The target is ribosomal protein uL29 from Planctomycetota, a small component of the large ribosomal subunit. The site is a mostly helical surface where arginines and a lysine lie among hydrophobic side chains.

Target sequence: MKARELREMSTEQLEALLRETSEALFRLRIQKQTERLASPMEPRMKRRLIARIKTILNERARAEAQKQGA

The binder is a nanobody, which starts as: EVQLQESGGGLVQAGGSLRLSCAASGRTSSSEAIGWFRQAPGKEREFVAEIEWDGGYTYYADSVKGRFTISRDNAKNTVYLQMNSLKPEDTAVYYCAADDADTAEYKYWGQGTQVTVSS

Computed backbone of the complex, before any changes:
Amino acid sequence: MKARELREMSTEQLEALLRETSEALFRLRIQKQTERLASPMEPRMKRRLIARIKTILNERARAEAQKQGA
Amino acid sequence: EVQLQESGGGLVQAGGSLRLSCAASGRTSSSEAIGWFRQAPGKEREFVAEIEWDGGYTYYADSVKGRFTISRDNAKNTVYLQMNSLKPEDTAVYYCAADDADTAEYKYWGQGTQVTVSS
């Protein structure tokens, strides 16, 4: 999912997607303990999505803090 | 290259509590999650609990939900496993492990600490 698409989502939607993606990574970690992953690129794609979501959430938090401090 | 050292294991009576600690050092930024696993004699190593360094999401095996709590102190690079309402079947060597963020594999392991729950 591209950063542009993520920026159109509400903070609540981004937080839900973050939780879902983090859980998917957890499941991959446990799966690798008992079997091989079908796609070695899958963890990397999920990590990139998490990083993009966190970047957007941090930007929104900083912008909100500046408005309240004005 | 994450180095892990467990502590806090011991002998405890059923129904009792024990707190395990896992001190992490080295390049901890190469890890996204730290977890606890356990291995009883004659059994395969099994997942117990996991916490993410960033964000603090936690996950638990069904057998320990409601009894065990994983937590972290990022200033000390330390993860804790609070074990309450212990049962004899919780007896095992408990291992702290850290993933390799690039592969999502639990790659770095401590030496283990023995927990023994007497009936």
């Amino acid at each position: 999912m591209k950063a542009r698409e993520l920026r159109e989502m509400s903070t609540e939607q981004l937080e839900a997607l973050l939780r879902e993606t983090s859980e998917a990574l957890f499941r991959l970690r446990i799966q690798k303990q008992t079997e091989r992953l079908a796609s070695p690129m899958e963890p990397r794609m999920k990590r990139r999505l998490i990083a993009r979501i966190k970047t957007i959430l941090n930007e929104r938090a900083r912008a909100e803090a500046q408005k309240q401090g004005a | 290259e994450v180095q892990l050292q467990e502590s806090g294991g011991g002998l405890v009576q059923a129904g009792g509590s024990l707190r395990l600690s896992c001190a992490a050092s080295g390049r901890t930024s190469s890890s996204e999650a730290i977890g606890w696993f356990r291995q009883a004699p004659g059994k395969e190593r099994e997942f117990v609990a996991e916490i993410e360094w960033d964000g603090g999401y936690t996950y638990y095996a069904d057998s320990v939900k409601g009894r065990f709590t994983i937590s972290r102190d990022n200033a000390k690079n330390t993860v804790y496993l609070q074990m309450n309402s212990l049962k004899p079947e919780d007896t095992a060597v408990y291992y702290c492990a850290a993933d390799d963020a690039d592969t999502a594999e639990y790659k770095y392991w401590g030496q283990g600490t023995q927990v023994t729950v007497s009936s």

Residues are numbered sequentially along each chain, with no antibody numbering scheme. Nothing here is measured in a lab: every structure and every effect comes from computation. Each round mutates the working design, the best so far, and is compared with it.

Round 1 makes Y59W+D99N+E105Q, and the variant is predicted to perform far better than the starting design. In CDR2, Tyr59 hydrogen-bonds to the target's backbone at Ser22 and Glu23; tryptophan gives up those bonds but lays a broader ring against Ser22, Glu23 and Phe26. In CDR3, Asn99 stays against the target's Arg29 without the aspartate's salt bridge, while the binder's Glu52 forms one. Position 105, which only grazed the target, now hydrogen-bonds to its Leu28 backbone and rests on Arg36. No single mutation can take the credit, and all three enter the working design.

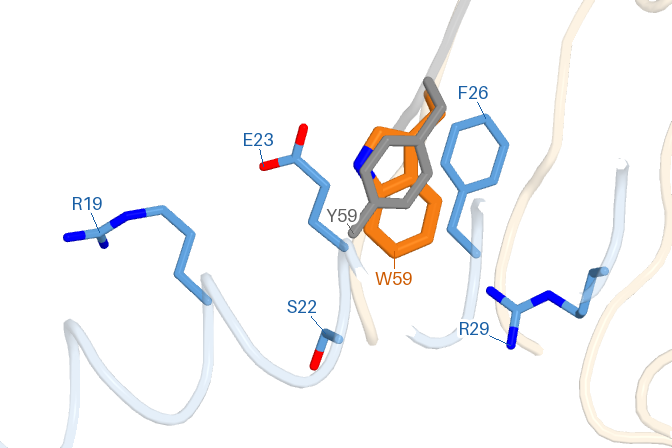
Y59W beside the target's Ser22, Glu23 and Phe26, with the old side chain gray, the new one orange and target residues blue. In every panel, a dashed line is a polar contact in that particular model; the description keeps to bonds found in a majority of the models.

In round 2, simulations predict that N99K+D102E binds far less favorably than the working design. The complex has no reliable placement, so any explanation rests on the old contacts. Lysine brings a positive charge toward the target's Arg29, which probably repels it, and the longer glutamate may disturb the salt bridge from CDR3's Asp102 to the target's Arg47. Both are dropped.

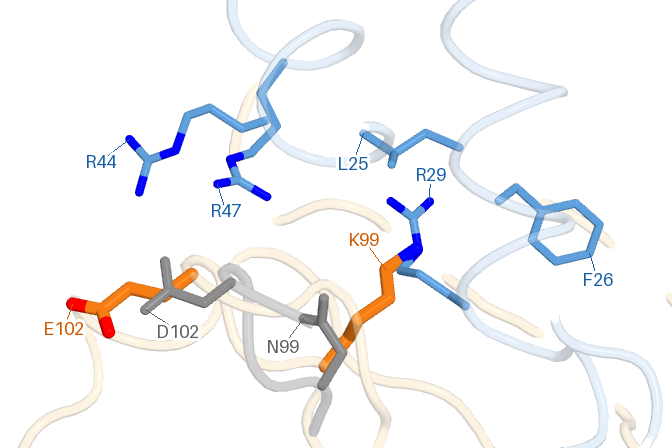
N99K+D102E overlaid on the earlier pose, near the target's Arg29 and Arg47.

Round 3's E52Y+W59Q+A101Q variant is expected to bind far less avidly, and its position on the target is uncertain. It removes Glu52's charge pairing with the target's Arg29 and the large ring beside Phe26, either of which could matter. It also enlarges Ala101, whose backbone hydrogen-bonds to the target's Arg47. The working design stands.

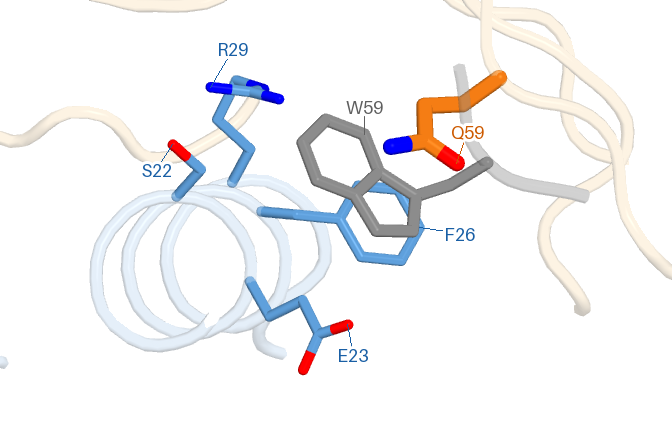
W59Q with the target's Ser22, Glu23 and Phe26.

Consider E50R+Y57F in round 4. Predicted affinity is sharply lowered, with no convincing complex. CDR2's Glu50 lies against the target's Phe26 and forms a salt bridge with Arg29, so arginine would turn attraction into repulsion. That seems a likelier cause than removing the hydroxyl from Tyr57, which covers the target's Leu18, Arg19 and Ser22. Neither mutation is kept.

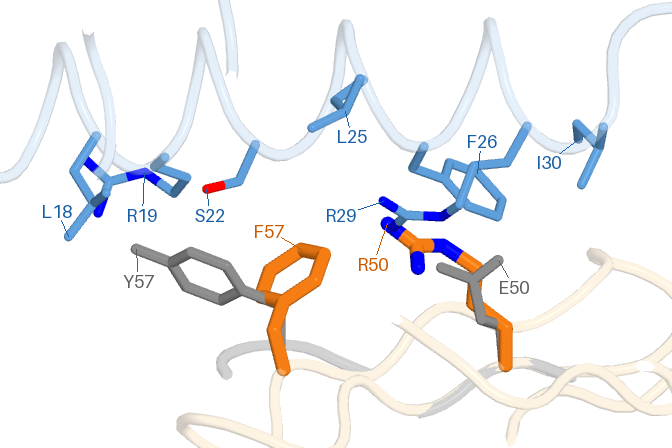
E50R+Y57F laid onto the earlier pose, with the target's Leu18, Arg19, Ser22, Phe26 and Arg29.

Computed affinity following N99W+A101Y+Y106M, in round 5, turns out much lower, and the binder finds no dependable orientation. The binder's Asn99 and Tyr106 both lean on the target's Arg29. Tryptophan may crowd that arginine, while methionine removes a flat ring suited to it; the tyrosine near the target's Arg47 adds further bulk. The variant is set aside.

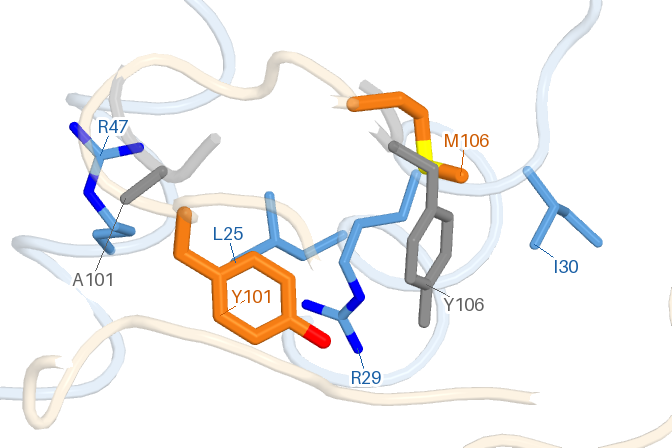
A101Y+Y106M superimposed on the earlier pose, near the target's Arg29, Ile30 and Arg47.

Round 6 brings W59Y+A104G+Q105E, predicted to be strongly detrimental, with the binding geometry unresolved. Two mutations undo changes from round 1. The third strips the methyl group that Ala104 sets against the target's Leu28, Arg29 and Pro43, and glycine may also loosen CDR3. None carries forward.

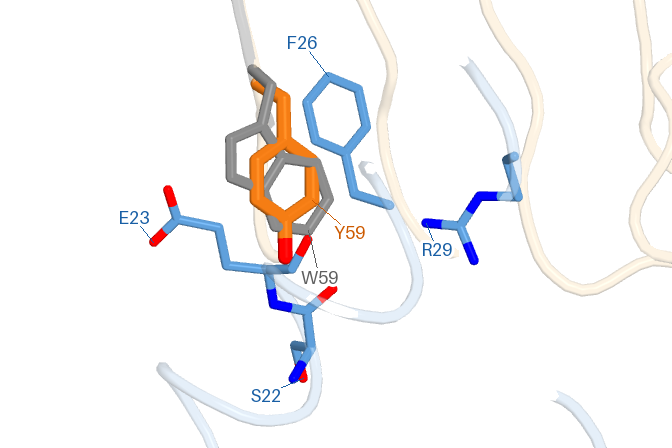
W59Y next to the target's Ser22, Glu23 and Phe26.

In round 7, E50Q+E52I+A104Y performs far worse in the prediction and yields no trustworthy arrangement. The binder's Glu50 and Glu52 both pair with the target's Arg29, and neither replacement is charged. Losing that attraction is a plausible cause, though the much larger side chain at 104 could contribute. The working design is unchanged.

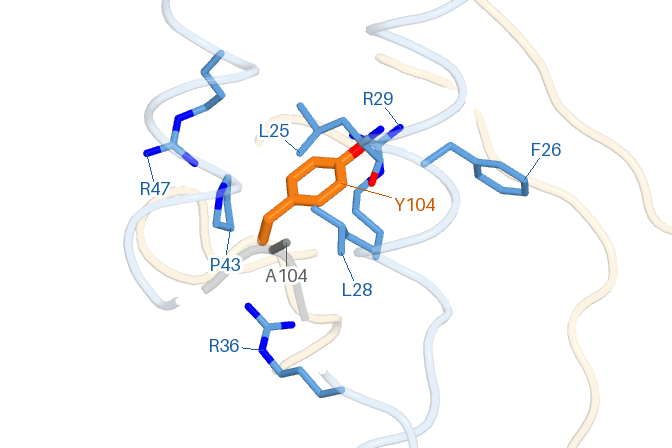
A104Y placed on the earlier pose, among the target's Leu28, Arg29, Pro43 and Arg47.

Round 8's Y57L+A104V+Q105T is predicted to bind less favorably. Val104 keeps the alanine's contacts, but Leu57 only brushes the target's Ser22, leaving Leu18 and Arg19 behind. Thr105 loses the hydrogen bond to the target's Leu28 and the contact with Arg36, and the binder's Glu50 no longer nestles against Arg29. The shorter side chains at 57 and 105 seem to lack the reach, and the variant is dropped.

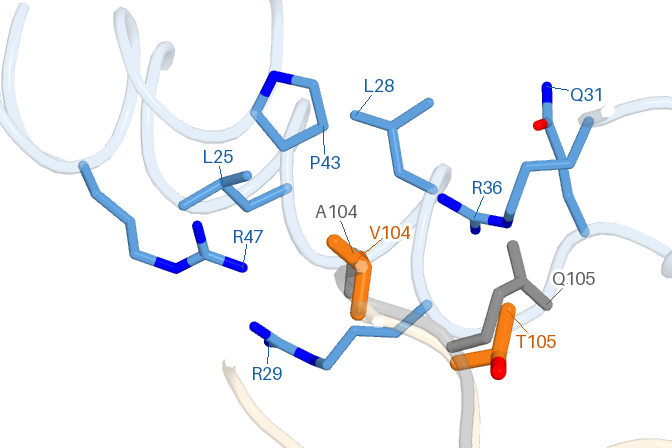
A104V+Q105T with the target's Leu28, Arg29, Arg36 and Pro43.

The E50P+N99L+Q105L variant of round 9 is expected to bind much less avidly, and cannot be placed with confidence. Proline removes Glu50's salt bridge to the target's Arg29 and may distort the binder's strand. The leucines replace polar amides beside the target's Arg29 and Arg36, and Leu105 has no side-chain donor for the Leu28 backbone. All are discarded.

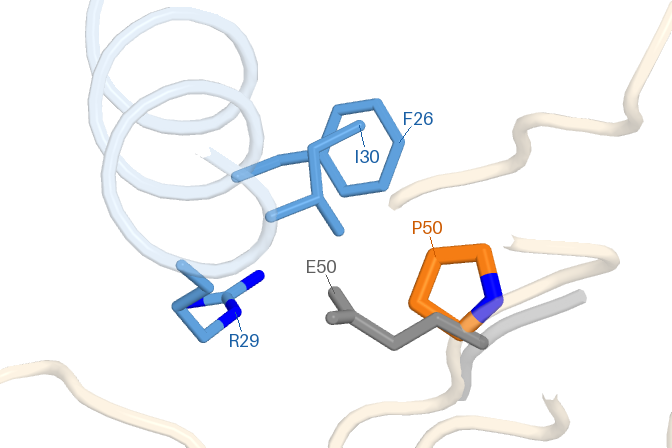
E50P mapped onto the earlier pose, beside the target's Phe26, Arg29 and Ile30.

Consider W59M+Q105N in round 10. Modelled affinity is greatly lowered, and no clear pose emerges. Methionine is hydrophobic but lacks the flat surface that Trp59 offers the target's Phe26. Asparagine keeps the amide of Gln105 but, one carbon shorter, may fall short of the target's Leu28. Shape and length may therefore matter even in conservative mutations, and neither is adopted.

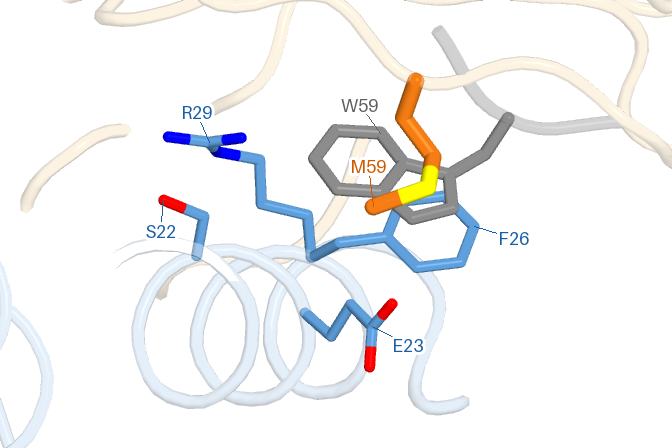
W59M alongside the target's Ser22, Glu23 and Phe26.

In round 11, predicted affinity after W59Y+Y106D turns out far lower, with the complex poorly defined. Tyrosine shrinks the ring beside the target's Phe26, and aspartate removes the one against Arg29. An acid near an arginine looks attractive on paper, but may not replace Tyr106's broad contact. The working design stays.

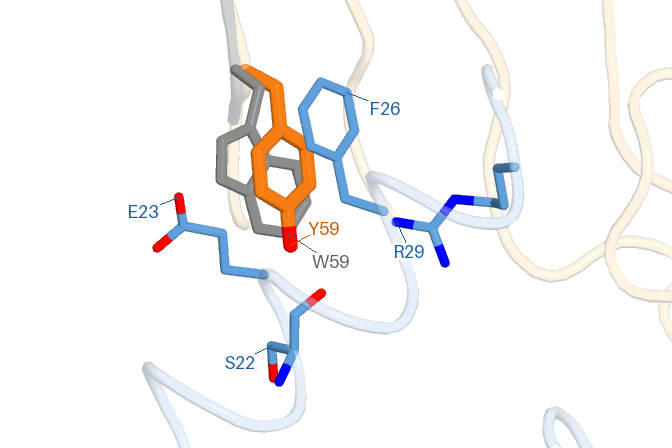
W59Y overlaid on the earlier pose, by the target's Ser22, Glu23 and Phe26.

Round 12's E50W+A101Y+A104E is computed to be highly detrimental, with no credible docking. Glu50's salt bridge to the target's Arg29 is again removed, bulk is added near Arg47, and a charge lands beside the hydrophobic Leu28 and Pro43. Any of these could be responsible, and none is retained.

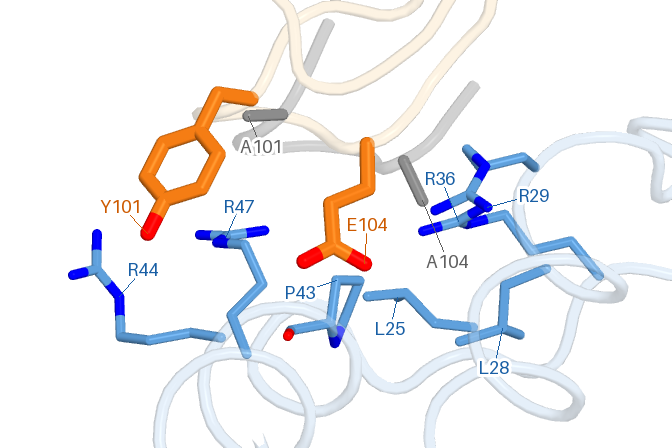
A101Y+A104E set on the earlier pose, near the target's Leu28, Arg29, Pro43 and Arg47.

In round 13, Y57Q+N99S+A104S is predicted to perform worse. Ser99 still meets the target's Arg29, but Gln57 makes no lasting contact, and Ser104 keeps only the target's Pro43. The binder's Gln105 also loses its hydrogen bond to Leu28. Reduced coverage around the target's Leu18 and Leu28 probably explains the decline, and the variant is left behind.

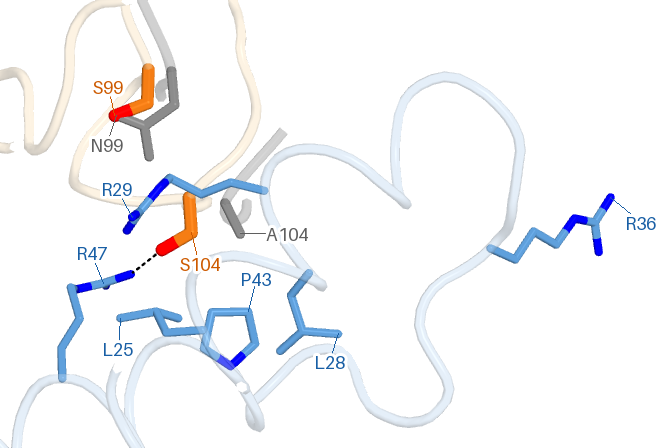
N99S+A104S with the target's Leu28, Arg29 and Pro43.

Simulations of round 14's E32I+A101Y+D102S predict far less favorable binding. CDR1's Glu32 forms salt bridges with the target's Arg29 and Arg47, whereas isoleucine merely rests on Arg47. Ser102 gives up another bridge to Arg47. Tyr101 adds contact with that arginine, apparently too little to offset the lost charges, and the binder's Ala104 and Gln105 lose their hold on the target's Leu28. The mutations are dropped.

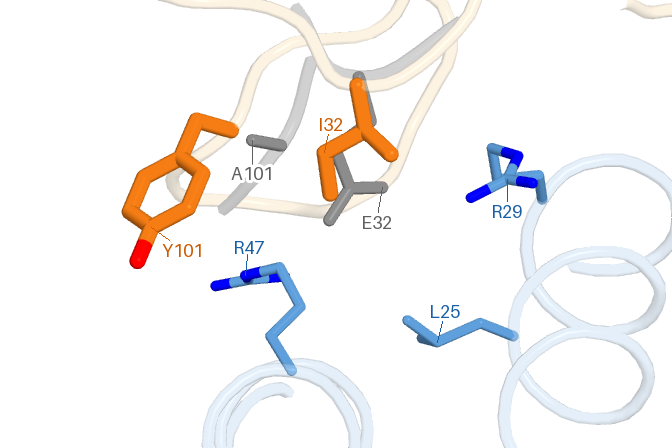
E32I+A101Y near the target's Leu25, Arg29 and Arg47.

Round 15's G55I+A101L+A104T is expected to bind more avidly. Where CDR2's Gly55 made no stable contact, isoleucine reaches the target's Leu18 and Lys54. Leu101 trades a backbone hydrogen bond for side-chain contact with the target's Arg47. Thr104 leaves Pro43 but stays against Leu28 and Arg29, and hydrogen-bonds to Arg47. Together these seem to outweigh the loss of Glu52's salt bridge and some of Glu32's contact with Arg47. The variant becomes the working design.

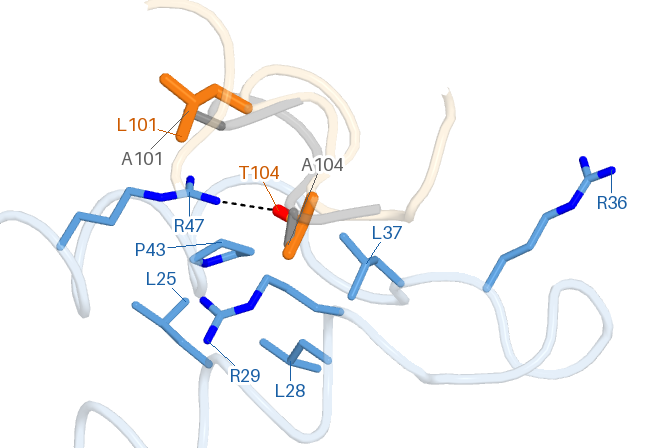
A101L+A104T among the target's Leu28, Arg29, Pro43 and Arg47.

Consider W53L+D54S in round 16. Predicted affinity is raised. Binder position 53 has no consistent contact with the target either way, and at binder position 54 a salt bridge to the target's Lys54 becomes a hydrogen bond. The contacts do not explain the gain. Both mutations carry forward.

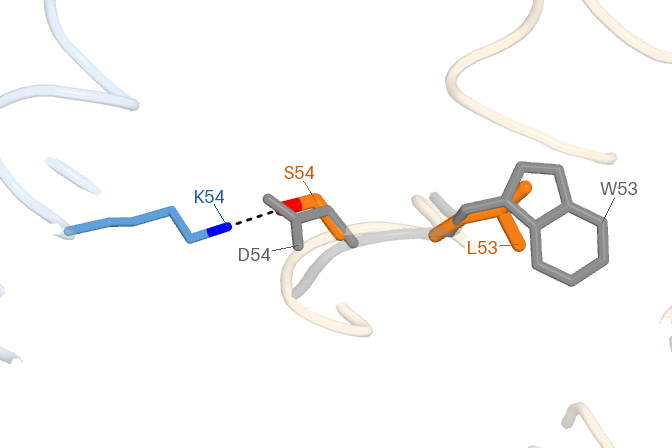
W53L+D54S with the target's Lys54.

In round 17, computed affinity following S54D+Y57E+T104F turns out much lower. Asp54 restores the salt bridge to the target's Lys54, but Glu57 only skims Arg19 and Ser22. Phe104 spreads across the target's Leu25, Leu28, Arg29, Pro43 and Arg47, yet loses the threonine's hydrogen bond. The binder's Ile55 comes away from Leu18, and Leu101 from Arg47, suggesting that a residue can gain contacts at its neighbors' expense. The variant is not kept.

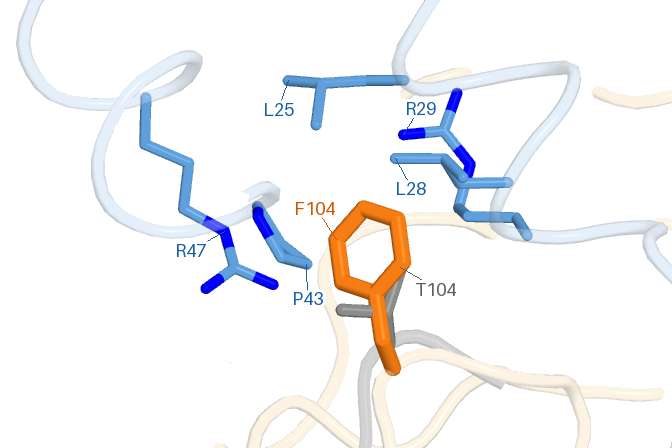
T104F surrounded by the target's Leu25, Leu28, Arg29, Pro43 and Arg47.

The best design overall is that of round 16, carrying W53L+D54S+G55I+Y59W+D99N+A101L+A104T+E105Q. It is predicted to bind far better than the starting nanobody, with a confidently modelled interface.

Final sequence: EVQLQESGGGLVQAGGSLRLSCAASGRTSSSEAIGWFRQAPGKEREFVAEIELSIGYTWYADSVKGRFTISRDNAKNTVYLQMNSLKPEDTAVYYCAANDLDTTQYKYWGQGTQVTVSS

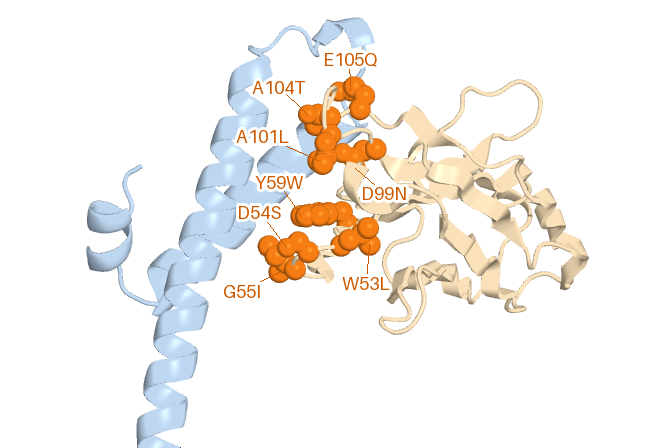
The final complex, with the target pale blue, the binder pale orange and side chains that differ from the start as orange spheres.

The predictions favor a binder built around the target's Arg29 and Arg47. Binder positions 32 and 50 supply acids, both pairing with Arg29 and Glu32 also with Arg47. Ala33, neutral Asn99 and aromatic Tyr106 complete the surroundings of Arg29. Leucine at 101 lies against Arg47, a compact threonine at 104 combines hydrophobic contact with a hydrogen bond, and glutamine at 105 reaches the target's Arg36.

Elsewhere, the predictions favor broad hydrophobic coverage: the binder's framework Phe47 on the target's Phe26 and Ile30, Trp59 on Phe26, and Tyr57 and Ile55 around Leu18, with a small polar Ser54 meeting the target's Lys54. They disfavor positive charge near Arg29, losing the acids at 32 or 50, shrinking the rings at 57, 59 or 106, and large side chains at 104. Not every salt bridge appears necessary, since those from binder positions 52, 54 and 99 disappear in improved designs. Because every round combines mutations, these preferences for individual positions remain inferences.